The target is a LexA repressor DNA-binding domain-containing protein from Bacillus.

Target sequence: MRKITERQFETLQVIENYINEKGFAPTYRELMNMLGLTSPSTVKGLLDALKRKEYVTWEAGSPRTLKVIK

Starting antibody Fv, numbered sequentially along each chain: VH: QVQLVQSGGGVVQPRRSLRLSCAASGFTFSGYSMHWVRQAPGKGLEWVAVIFLGGNNKYYADSVKGRFTVSRDNSKNTLYLQMNSLRAEDTSVYYCARGLVPDGDVSEYGGNLDTWGQGTLVTVSS VL: QPVLTQPPSASGSPGQRVTISCSGSSSFSGKAYFNWYQQLPGTAPKLLIYSNNQRPSGVPDRFSGSKSGTSASLAISGLQSEDEAVYYCAAAPGPLSARIVFGGGTKLTVL

Here is the predicted structure of the unmutated complex.
Amino acid sequence: MRKITERQFETLQVIENYINEKGFAPTYRELMNMLGLTSPSTVKGLLDALKRKEYVTWEAGSPRTLKVIK
Amino acid sequence: QVQLVQSGGGVVQPRRSLRLSCAASGFTFSGYSMHWVRQAPGKGLEWVAVIFLGGNNKYYADSVKGRFTVSRDNSKNTLYLQMNSLRAEDTSVYYCARGLVPDGDVSEYGGNLDTWGQGTLVTVSS
Amino acid sequence: QPVLTQPPSASGSPGQRVTISCSGSSSFSGKAYFNWYQQLPGTAPKLLIYSNNQRPSGVPDRFSGSKSGTSASLAISGLQSEDEAVYYCAAAPGPLSARIVFGGGTKLTVL
């Protein structure tokens, strides 16, 4: 099991709840807005960390493919 | 020392509004999720709402959704619950509490509430 | 509808061991982490056990938690009169849920 920060945990919850509600993945901009962040690089850093910890995956270059690994 | 001090309760008529406050000290407030939990007289605990770190990510119990709004002001270290369209069944002691991500596999887990305020009574009565 | 079921009451004599059960409905994951809260009369709840079996600083080791599948148990050994309280189990109803489900509470009486 891989320990995560409070912000990383919030990021997972936001992604999962968006997908459950909308039926598709959020974009980086939508995720940025839901987390209250102003920088795309901060969102990328969160997602990269979660991917290294095997909590998320996506298809590079394909929008709306972000998902939580269960 | 981590502390949550609550204010804003009282007696109100049905369909009126009330705002509860919860002042935090002794920790970096903006780094934690914050929860509201209520307890009707003589009854058990009922989770009400959560708000995450920056204040944009919020979730509510179905019983209050659309009527209650949780918010936070991280510059004032204060958590709020705006309660609109109050009903008799909203009569409860309202607690604020700090959420904590557990050690272990978080993919299967919701947080724990490691610090609680003293509680504020809200009575909705005609 | 996720539900945590606890017996409404429990009792024991000073020095004895008491267990309080908490049964999760089928919607709970077998990986759910259970927390326990103690509420002394007239006071706010206090975190007693987190992550199934962990004690916060200041909680005596005579309090212990365990989990089996979707059920949890709180054990209190060496029962004392100050243990008379209501005990609540709690867990998230699903993976990554922001919500908390509380059990109905168990009123422990020390005889």
């Amino acid at each position: 099991m891989r320990k995560i920060t409070e912000r990383q945990f919030e990021t997972l919850q936001v992604i999962e709840n968006y997908i459950n509600e909308k039926g598709f993945a959020p974009t980086y901009r939508e995720l940025m807005n839901m987390l209250g962040l102003t920088s795309p690089s901060t969102v990328k850093g969160l997602l990269d960390a979660l991917k290294r910890k095997e909590y998320v995956t996506w298809e590079a270059g394909s929008p709306r493919t972000l998902k939580v690994i269960k | 020392q981590v502390q949550l001090v609550q204010s804003g309760g009282g007696v109100v008529q049905p369909r009126r509004s009330l705002r509860l406050s919860c002042a935090a000290s002794g920790f970096t407030f903006s780094g934690y999720s914050m929860h509201w939990v209520r307890q009707a007289p003589g009854k058990g605990l009922e989770w009400v709402a959560v708000i995450f770190l920056g204040g944009n990510n919020k979730y509510y119990a179905d019983s209050v959704k659309g009527r209650f709004t949780v918010s936070r002001d991280n510059s004032k270290n204060t958590l709020y619950l705006q309660m609109n369209s109050l009903r008799a069944e909203d009569t409860s002691v309202y607690y604020c509490a700090r959420g904590l991500v557990p050690d272990g596999d978080v993919s299967e887990y919701g947080g724990n509430l490691d610090t609680w305020g003293q509680g504020t009574l809200v009575t909705v009565s005609s | 509808q996720p539900v945590l079921t606890q017996p409404p009451s429990a009792s024991g004599s000073p020095g004895q061991r008491v267990t309080i059960s908490c049964s999760g409905s089928s919607s709970f994951s077998g990986k759910a982490y259970f927390n326990w809260y103690q509420q002394l009369p007239g006071t706010a709840p206090k975190l007693l056990i987190y992550s199934n079996n962990q004690r916060p600083s200041g909680v005596p080791d005579r309090f212990s938690g365990s989990k089996s599948g979707t059920s949890a148990s709180l054990a209190i050994s060496g029962l004392q009169s100050e243990d008379e309280a209501v005990y609540y189990c709690a867990a998230a109803p699903g993976p990554l849920s922001a919500r908390i489900v509380f059990g109905g509470g168990t009123k422990l009486t020390v005889l």

Every structure and outcome here is a computed prediction, and none has been measured.

With heavy leucine 53 to lysine and light alanine 98 to glutamine, is the design predicted to bind more or less avidly than the starting baseline? Far less avidly. Heavy Leu53, in CDR-H2, rests against target Glu6 and Arg7, while light Ala98, in CDR-L3, grazes target Gln13. The variant has no reliable placement. A positive charge beside target Arg7 may be unwelcome, but either replacement could be responsible, and neither is kept.

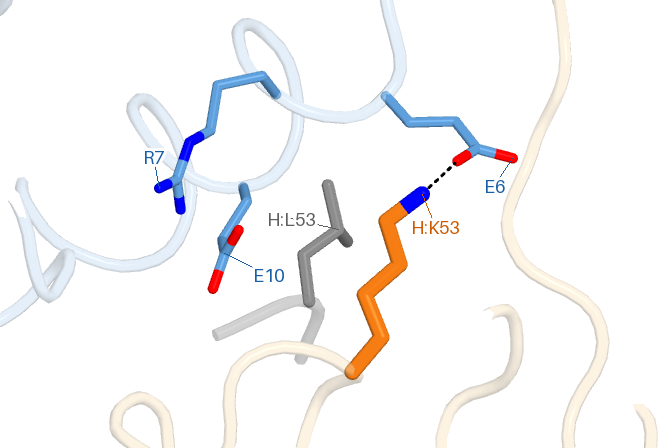
Heavy leucine 53 to lysine, with the old side chain gray, the new one orange, and target Glu6, Arg7 and Glu10 blue. Only one of the repeated predictions is pictured each time, with dashes for its possible hydrogen bonds; some don't hold up in repeat predictions, and the text doesn't count them.

Could heavy glycine 99 to arginine and heavy serine 107 to glutamate give a tighter hold? Yes, the predicted hold is tighter, and this becomes the baseline. In CDR-H3, the glycine hardly reaches target Glu6, whereas the long, positive arginine forms a salt bridge with it. Heavy Ser33 gains a hydrogen bond to that same glutamate, and heavy Gly104 and Tyr109 bond to the backbone of target Ile4. Heavy position 107 makes no lasting contact before or after, so the salt bridge is a plausible explanation, though its effect is not isolated.

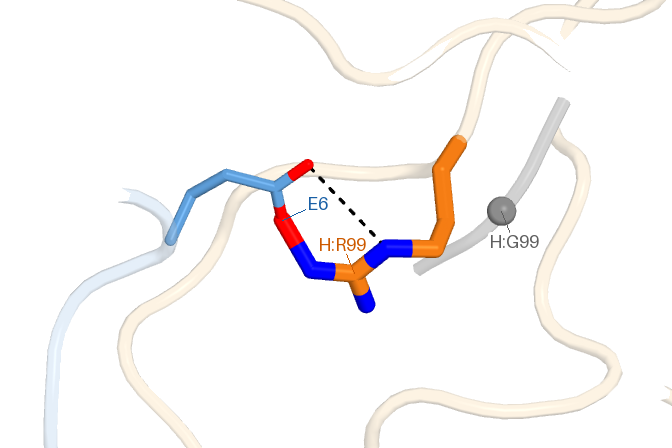
Heavy glycine 99 to arginine, beside target Glu6.

Are heavy aspartate 105 to tyrosine and heavy valine 106 to phenylalanine favourable or unfavourable for binding? Neither; the pair is predicted to be neutral, and the baseline stays. The aspartate skims target Met1 and Lys3, while the tyrosine lies against Arg2 and Lys3. The phenylalanine keeps valine's contacts with target Ile4 and Tyr55 and adds Phe9. Extra packing from these CDR-H3 rings brings no evident benefit.

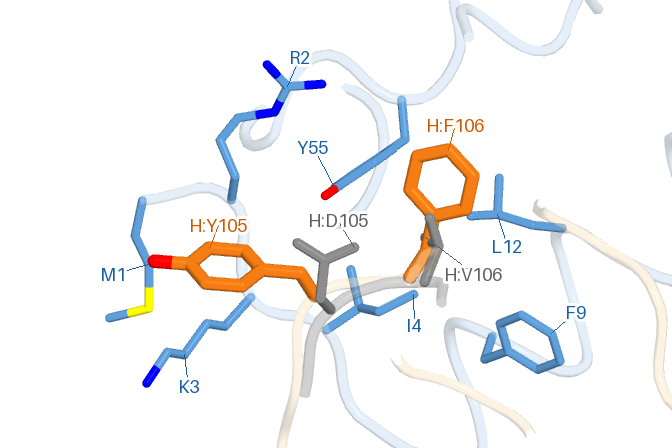
Heavy aspartate 105 to tyrosine and valine 106 to phenylalanine, near target Arg2, Lys3, Ile4, Phe9 and Tyr55.

Is binding impaired by heavy phenylalanine 52 to arginine and heavy tyrosine 59 to phenylalanine? Yes, predicted binding is impaired, so both are dropped. In the baseline's CDR-H2, heavy Phe52 meets target Phe9, Glu10 and Gln13, and heavy Tyr59 hydrogen-bonds to target Gln13 and Asn17. The variant's position is uncertain, so we can only infer a cost from losing the ring, the hydroxyl or both.

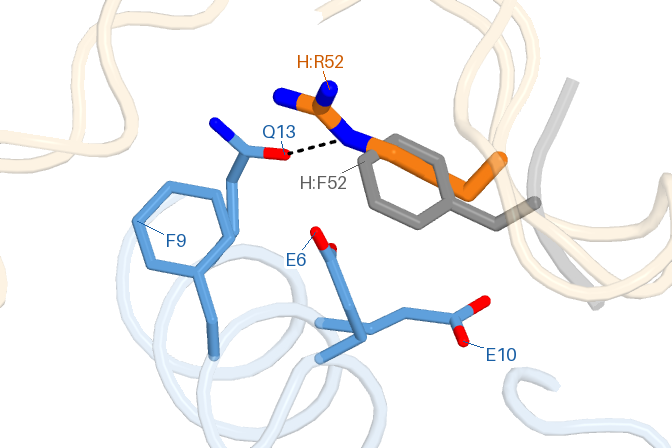
Heavy phenylalanine 52 to arginine, with target Glu6, Phe9, Glu10 and Gln13.

Should a design with heavy leucine 53 to histidine and heavy asparagine 56 to threonine bind worse than the baseline? Yes, it is expected to bind far worse. The leucine covers target Glu6 and Arg7, and the asparagine sits against target Gly36. No dependable arrangement emerges after the replacements. Polar histidine may suit the carbon stems of those charged side chains less well than leucine, although the threonine could also matter.

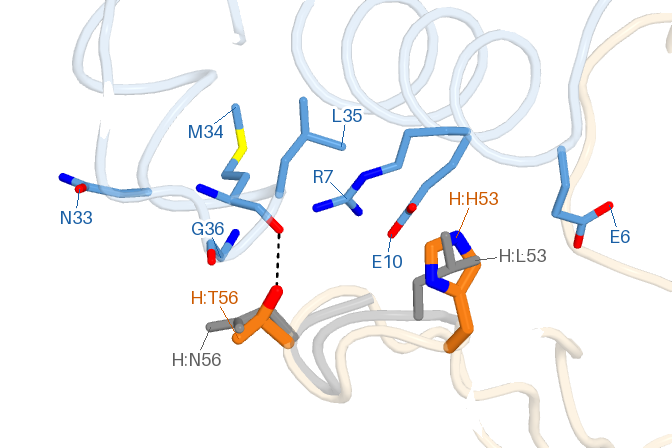
Heavy leucine 53 to histidine and asparagine 56 to threonine, near target Glu6, Arg7 and Gly36.

Do heavy aspartate 105 to threonine and heavy tyrosine 109 to glutamine make the antibody bind more or less avidly? About equally avidly, by prediction, so neither is adopted. The threonine settles against target Met1. The tyrosine spans target Ile4, Thr5, Glu6 and Phe9, bonding to the backbone of the first three; glutamine retains only Phe9. Heavy Gly104 also loses its bond to target Ile4. The contacts do not explain why these losses are tolerated.

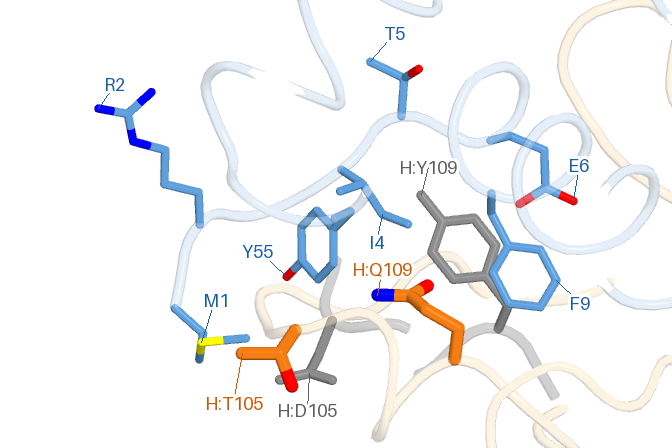
Heavy aspartate 105 to threonine and tyrosine 109 to glutamine, with target Met1, Ile4, Thr5, Glu6 and Phe9.

Could heavy aspartate 105 to threonine with heavy valine 106 to isoleucine tighten the hold? Yes, the modelled hold is tighter, and both enter the baseline. The threonine only brushes target Met1 and Tyr55. Isoleucine, one carbon larger than valine, keeps target Ile4 and Tyr55 and reaches Phe9, while light Leu96 picks up target Gln13. A better hydrophobic fit is possible, but phenylalanine reaches the same three residues without a gain, so shape or the accompanying threonine may matter.

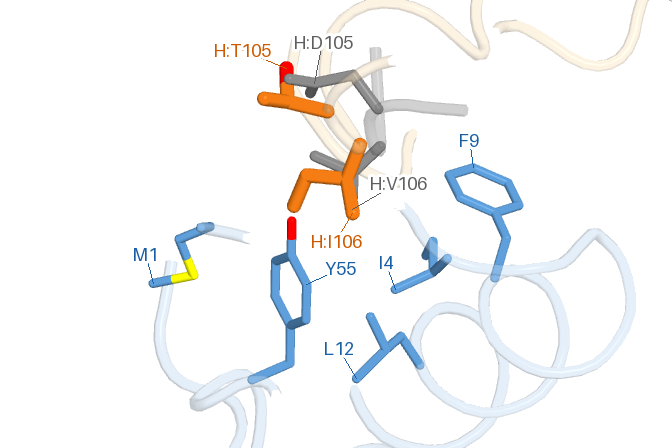
Heavy aspartate 105 to threonine and valine 106 to isoleucine, near target Met1, Ile4, Phe9 and Tyr55.

Would you call heavy tyrosine 109 to serine with light proline 95 to tyrosine favourable or unfavourable? Unfavourable for predicted binding, and the baseline stands. The small serine touches target Phe9 but gives up Ile4, Glu6 and a hydrogen bond. In CDR-L3, the proline grazes target Lys70, whereas the new tyrosine leans on Val68 and Lys70. That added contact may fail to repay the heavy-chain losses, or removing proline may loosen the loop.

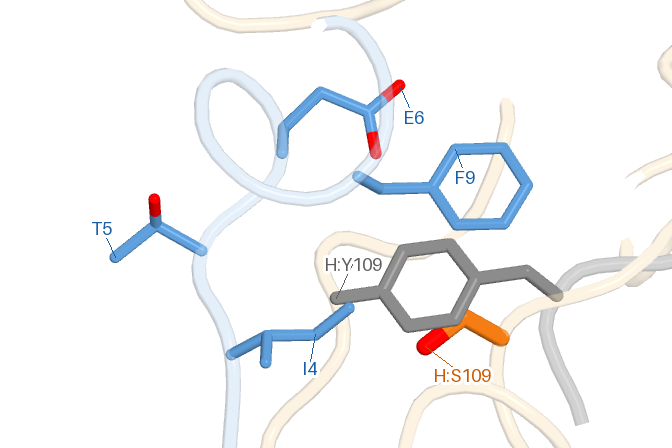
Heavy tyrosine 109 to serine, beside target Ile4, Thr5, Glu6 and Phe9.

Does binding suffer from heavy asparagine 56 to valine and heavy arginine 99 to glutamine? Yes, it is predicted to suffer greatly. Valine trades faint contacts along target residues 33 to 36 for packing against Gly36. Uncharged glutamine scarcely meets target Glu6, losing arginine's salt bridge and its contact with target Phe9. Heavy Asn57 also slips off target Val14. The missing charge pair is a likely contributor, and neither replacement is kept.

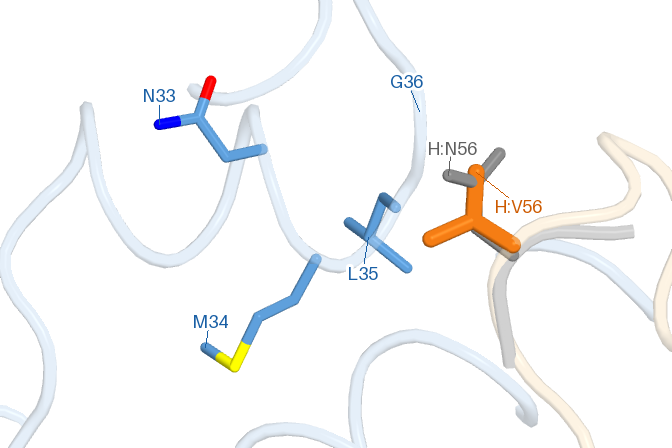
Heavy asparagine 56 to valine, with target Asn33, Met34, Leu35 and Gly36.

Should we expect worse binding from heavy isoleucine 106 to leucine and light leucine 96 to valine? No, the prediction is about the same, and the baseline is unchanged. Heavy Leu106 retains target Ile4, Phe9 and Tyr55, adds Leu12, and bonds to Tyr55 through its own backbone. The shorter light Val96 keeps target Glu16 but loses Phe9, Leu12 and Gln13. Gains on one chain may offset losses on the other.

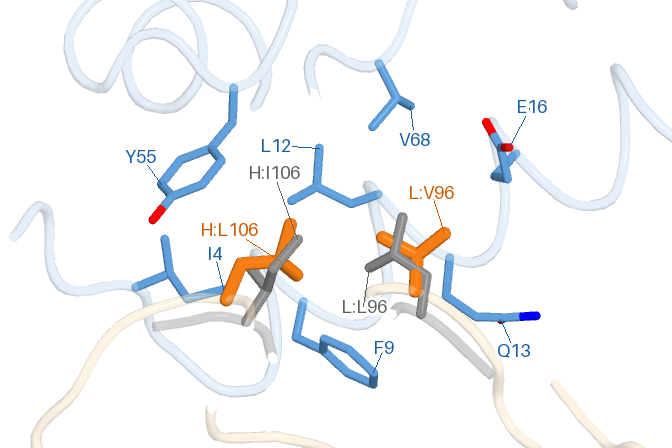
Heavy isoleucine 106 to leucine and light leucine 96 to valine, near target Phe9, Leu12, Glu16 and Tyr55.

With heavy phenylalanine 52 to glycine and heavy leucine 53 to serine, does the design bind more or less avidly? Far less avidly, in the prediction. The original neighbours together cover target Glu6, Arg7, Phe9 and Glu10 along a helix. Glycine has no side chain and serine is small and polar, so much of that cover presumably disappears. The variant cannot be placed with confidence and is set aside.

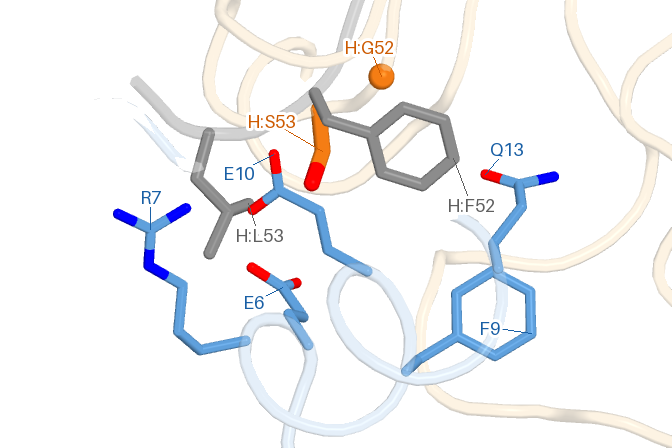
Heavy phenylalanine 52 to glycine and leucine 53 to serine, with target Glu6, Arg7, Phe9 and Glu10.

Might heavy asparagine 57 to glutamate and heavy arginine 99 to valine strengthen the hold? No, the computed hold is much looser, with no trustworthy bound arrangement. In the baseline, the asparagine lies against target Glu10 and Val14 and hydrogen-bonds to Gln13. Glutamate could be repelled by target Glu10, and valine cannot form the salt bridge to target Glu6. Both make the antibody more negative opposite an acidic patch.

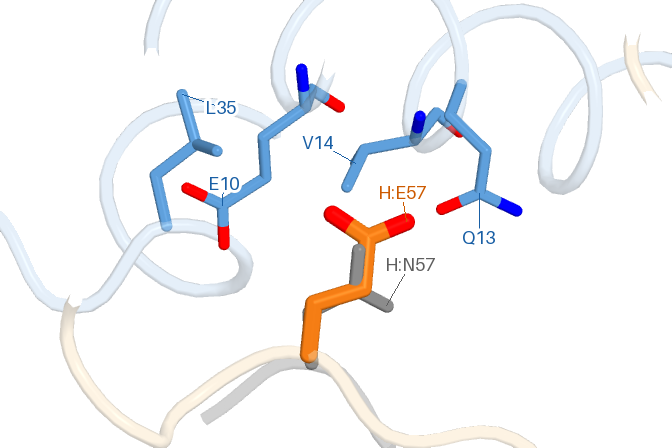
Heavy asparagine 57 to glutamate, overlaid on the baseline's pose, near target Glu10, Gln13, Val14 and Leu35.

Is the pairing of heavy tyrosine 59 to glutamate and heavy arginine 99 to leucine favourable or unfavourable? Strongly unfavourable for modelled binding. The glutamate hydrogen-bonds to target Asn17 but lacks tyrosine's packing and its bond to Gln13. Leucine only skims target Glu6, and heavy Tyr109 loses its bond to target Ile4. New hydrogen bonds from heavy Asn57 apparently cannot compensate. Again a large setback accompanies loss of the arginine, which stays in the baseline.

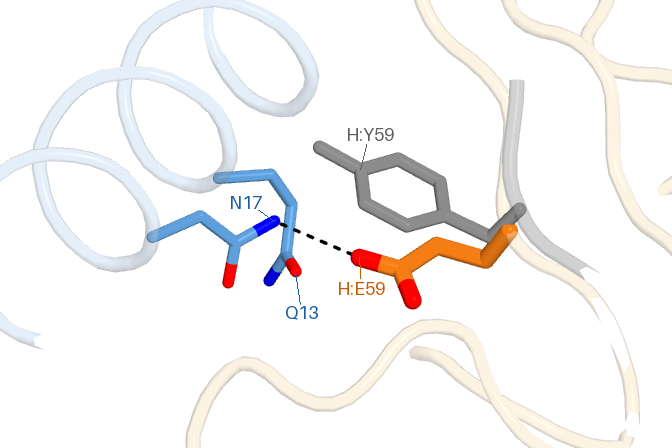
Heavy tyrosine 59 to glutamate, beside target Gln13 and Asn17.

Is binding impaired by heavy phenylalanine 52 to tyrosine and heavy tyrosine 109 to phenylalanine? Not at all; predicted binding is enhanced, and both join the baseline. Heavy Tyr52 keeps its ring against target Phe9 and Glu10 and, now bearing a hydroxyl, hydrogen-bonds to Gln13. Heavy Phe109 gives up the bond to target Ile4 yet covers Ile4, Thr5, Glu6 and Phe9. Heavy Asn56 also gains a bond to the backbone of target Asn33. Preserving both rings while relocating a hydroxyl seems to suit this surface, though neither replacement earns the credit alone.

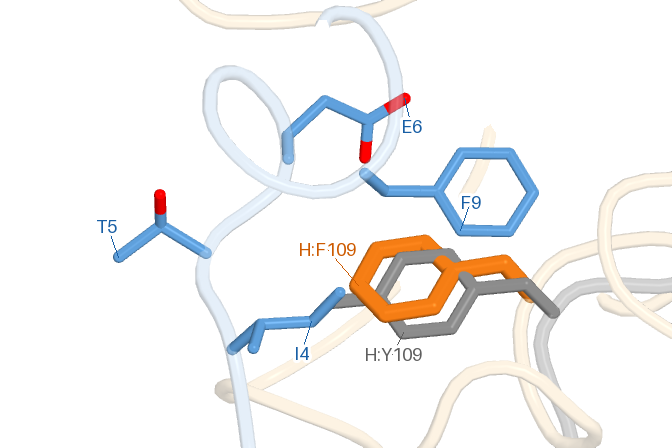
Heavy tyrosine 109 to phenylalanine, with target Ile4, Thr5, Glu6 and Phe9.

Should heavy glycine 104 to tyrosine with heavy phenylalanine 109 to tryptophan bind worse than the baseline? Yes, it is predicted to bind worse. The backbone bond from heavy position 104 to target Ile4 survives, and tryptophan touches the same residues as phenylalanine. Elsewhere, heavy Asn56, heavy Asp103 and light Pro95 lose their respective interactions with target Asn33, Thr5 and Lys70. The added bulk may shift the surrounding interface, and the pair is dropped.

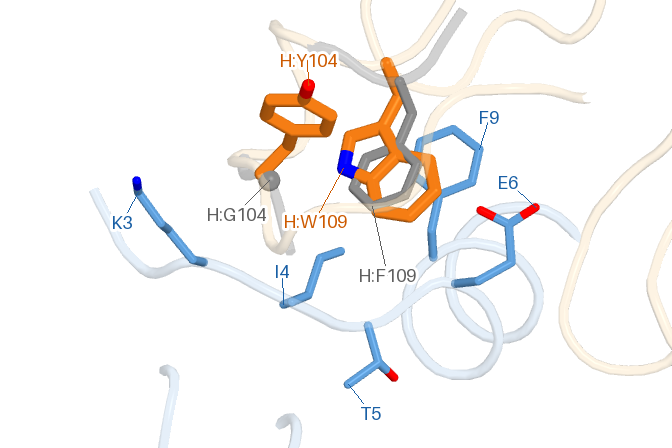
Heavy glycine 104 to tyrosine and phenylalanine 109 to tryptophan, near target Lys3, Ile4, Thr5, Glu6 and Phe9.

Would heavy aspartate 103 to glycine and heavy phenylalanine 109 to isoleucine make binding more or less avid? Less avid, as computed, so the baseline remains. The aspartate rests on target Ile4 and Thr5, whereas glycine just brushes Ile4. Isoleucine keeps target Ile4 and Phe9 but misses Thr5 and Glu6, and heavy Leu53 loses target Arg7. Thinner packing near the start of the target's helix is a reasonable explanation.

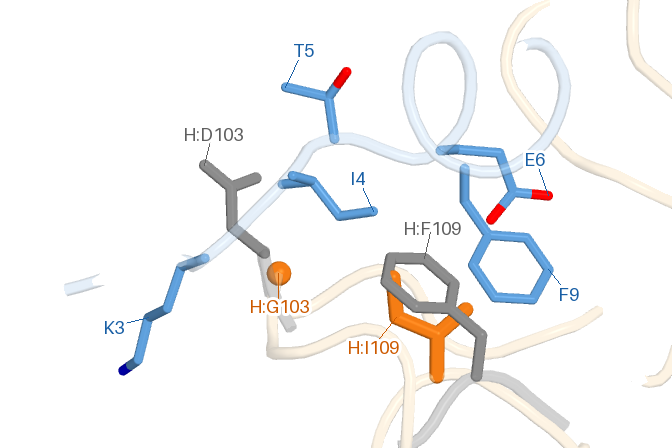
Heavy aspartate 103 to glycine and phenylalanine 109 to isoleucine, with target Ile4, Thr5, Glu6 and Phe9.

The best design overall carries heavy Tyr52, Arg99, Thr105, Ile106, Glu107 and Phe109, with the light chain unchanged. It is predicted to bind far better than the start, and its interface is modelled with moderate confidence.

Final sequence: VH: QVQLVQSGGGVVQPRRSLRLSCAASGFTFSGYSMHWVRQAPGKGLEWVAVIYLGGNNKYYADSVKGRFTVSRDNSKNTLYLQMNSLRAEDTSVYYCARRLVPDGTIEEFGGNLDTWGQGTLVTVSS VL: QPVLTQPPSASGSPGQRVTISCSGSSSFSGKAYFNWYQQLPGTAPKLLIYSNNQRPSGVPDRFSGSKSGTSASLAISGLQSEDEAVYYCAAAPGPLSARIVFGGGTKLTVL

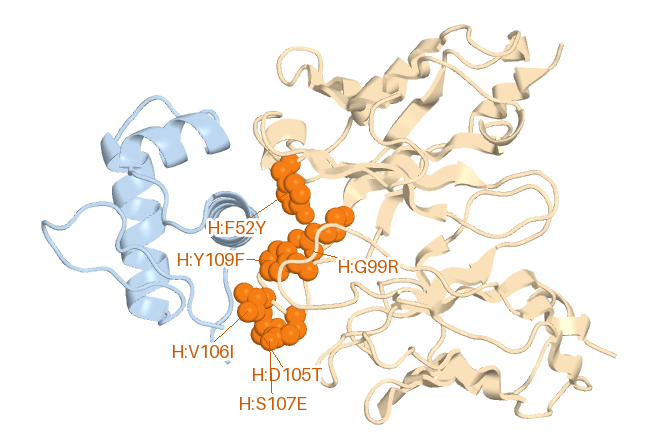
The final complex, with the target pale blue, the antibody pale orange, and side chains that differ from the start as orange spheres.

What, then, does this target want? Since replacements come in pairs, each preference is an inference. The predictions favour arginine at heavy 99 to pair with target Glu6, supported by heavy Ser33. Along the target's helix they favour an aromatic ring at heavy 52, leucine at heavy 53, and neutral hydrogen-bonding side chains at heavy 57 and 59 for target Gln13 and Asn17. Around target Ile4 they favour phenylalanine at heavy 109, although glutamine is tolerated in one pairing, and a backbone bond from heavy Gly104. Heavy 106 accepts several hydrophobic side chains near target Tyr55, while light Leu96 covers target Phe9, Leu12 and Glu16.

The predictions discourage removing the arginine, putting small or charged residues at heavy 52 and 53, adding acids at heavy 57 or 59, and enlarging heavy 104 and 109 together.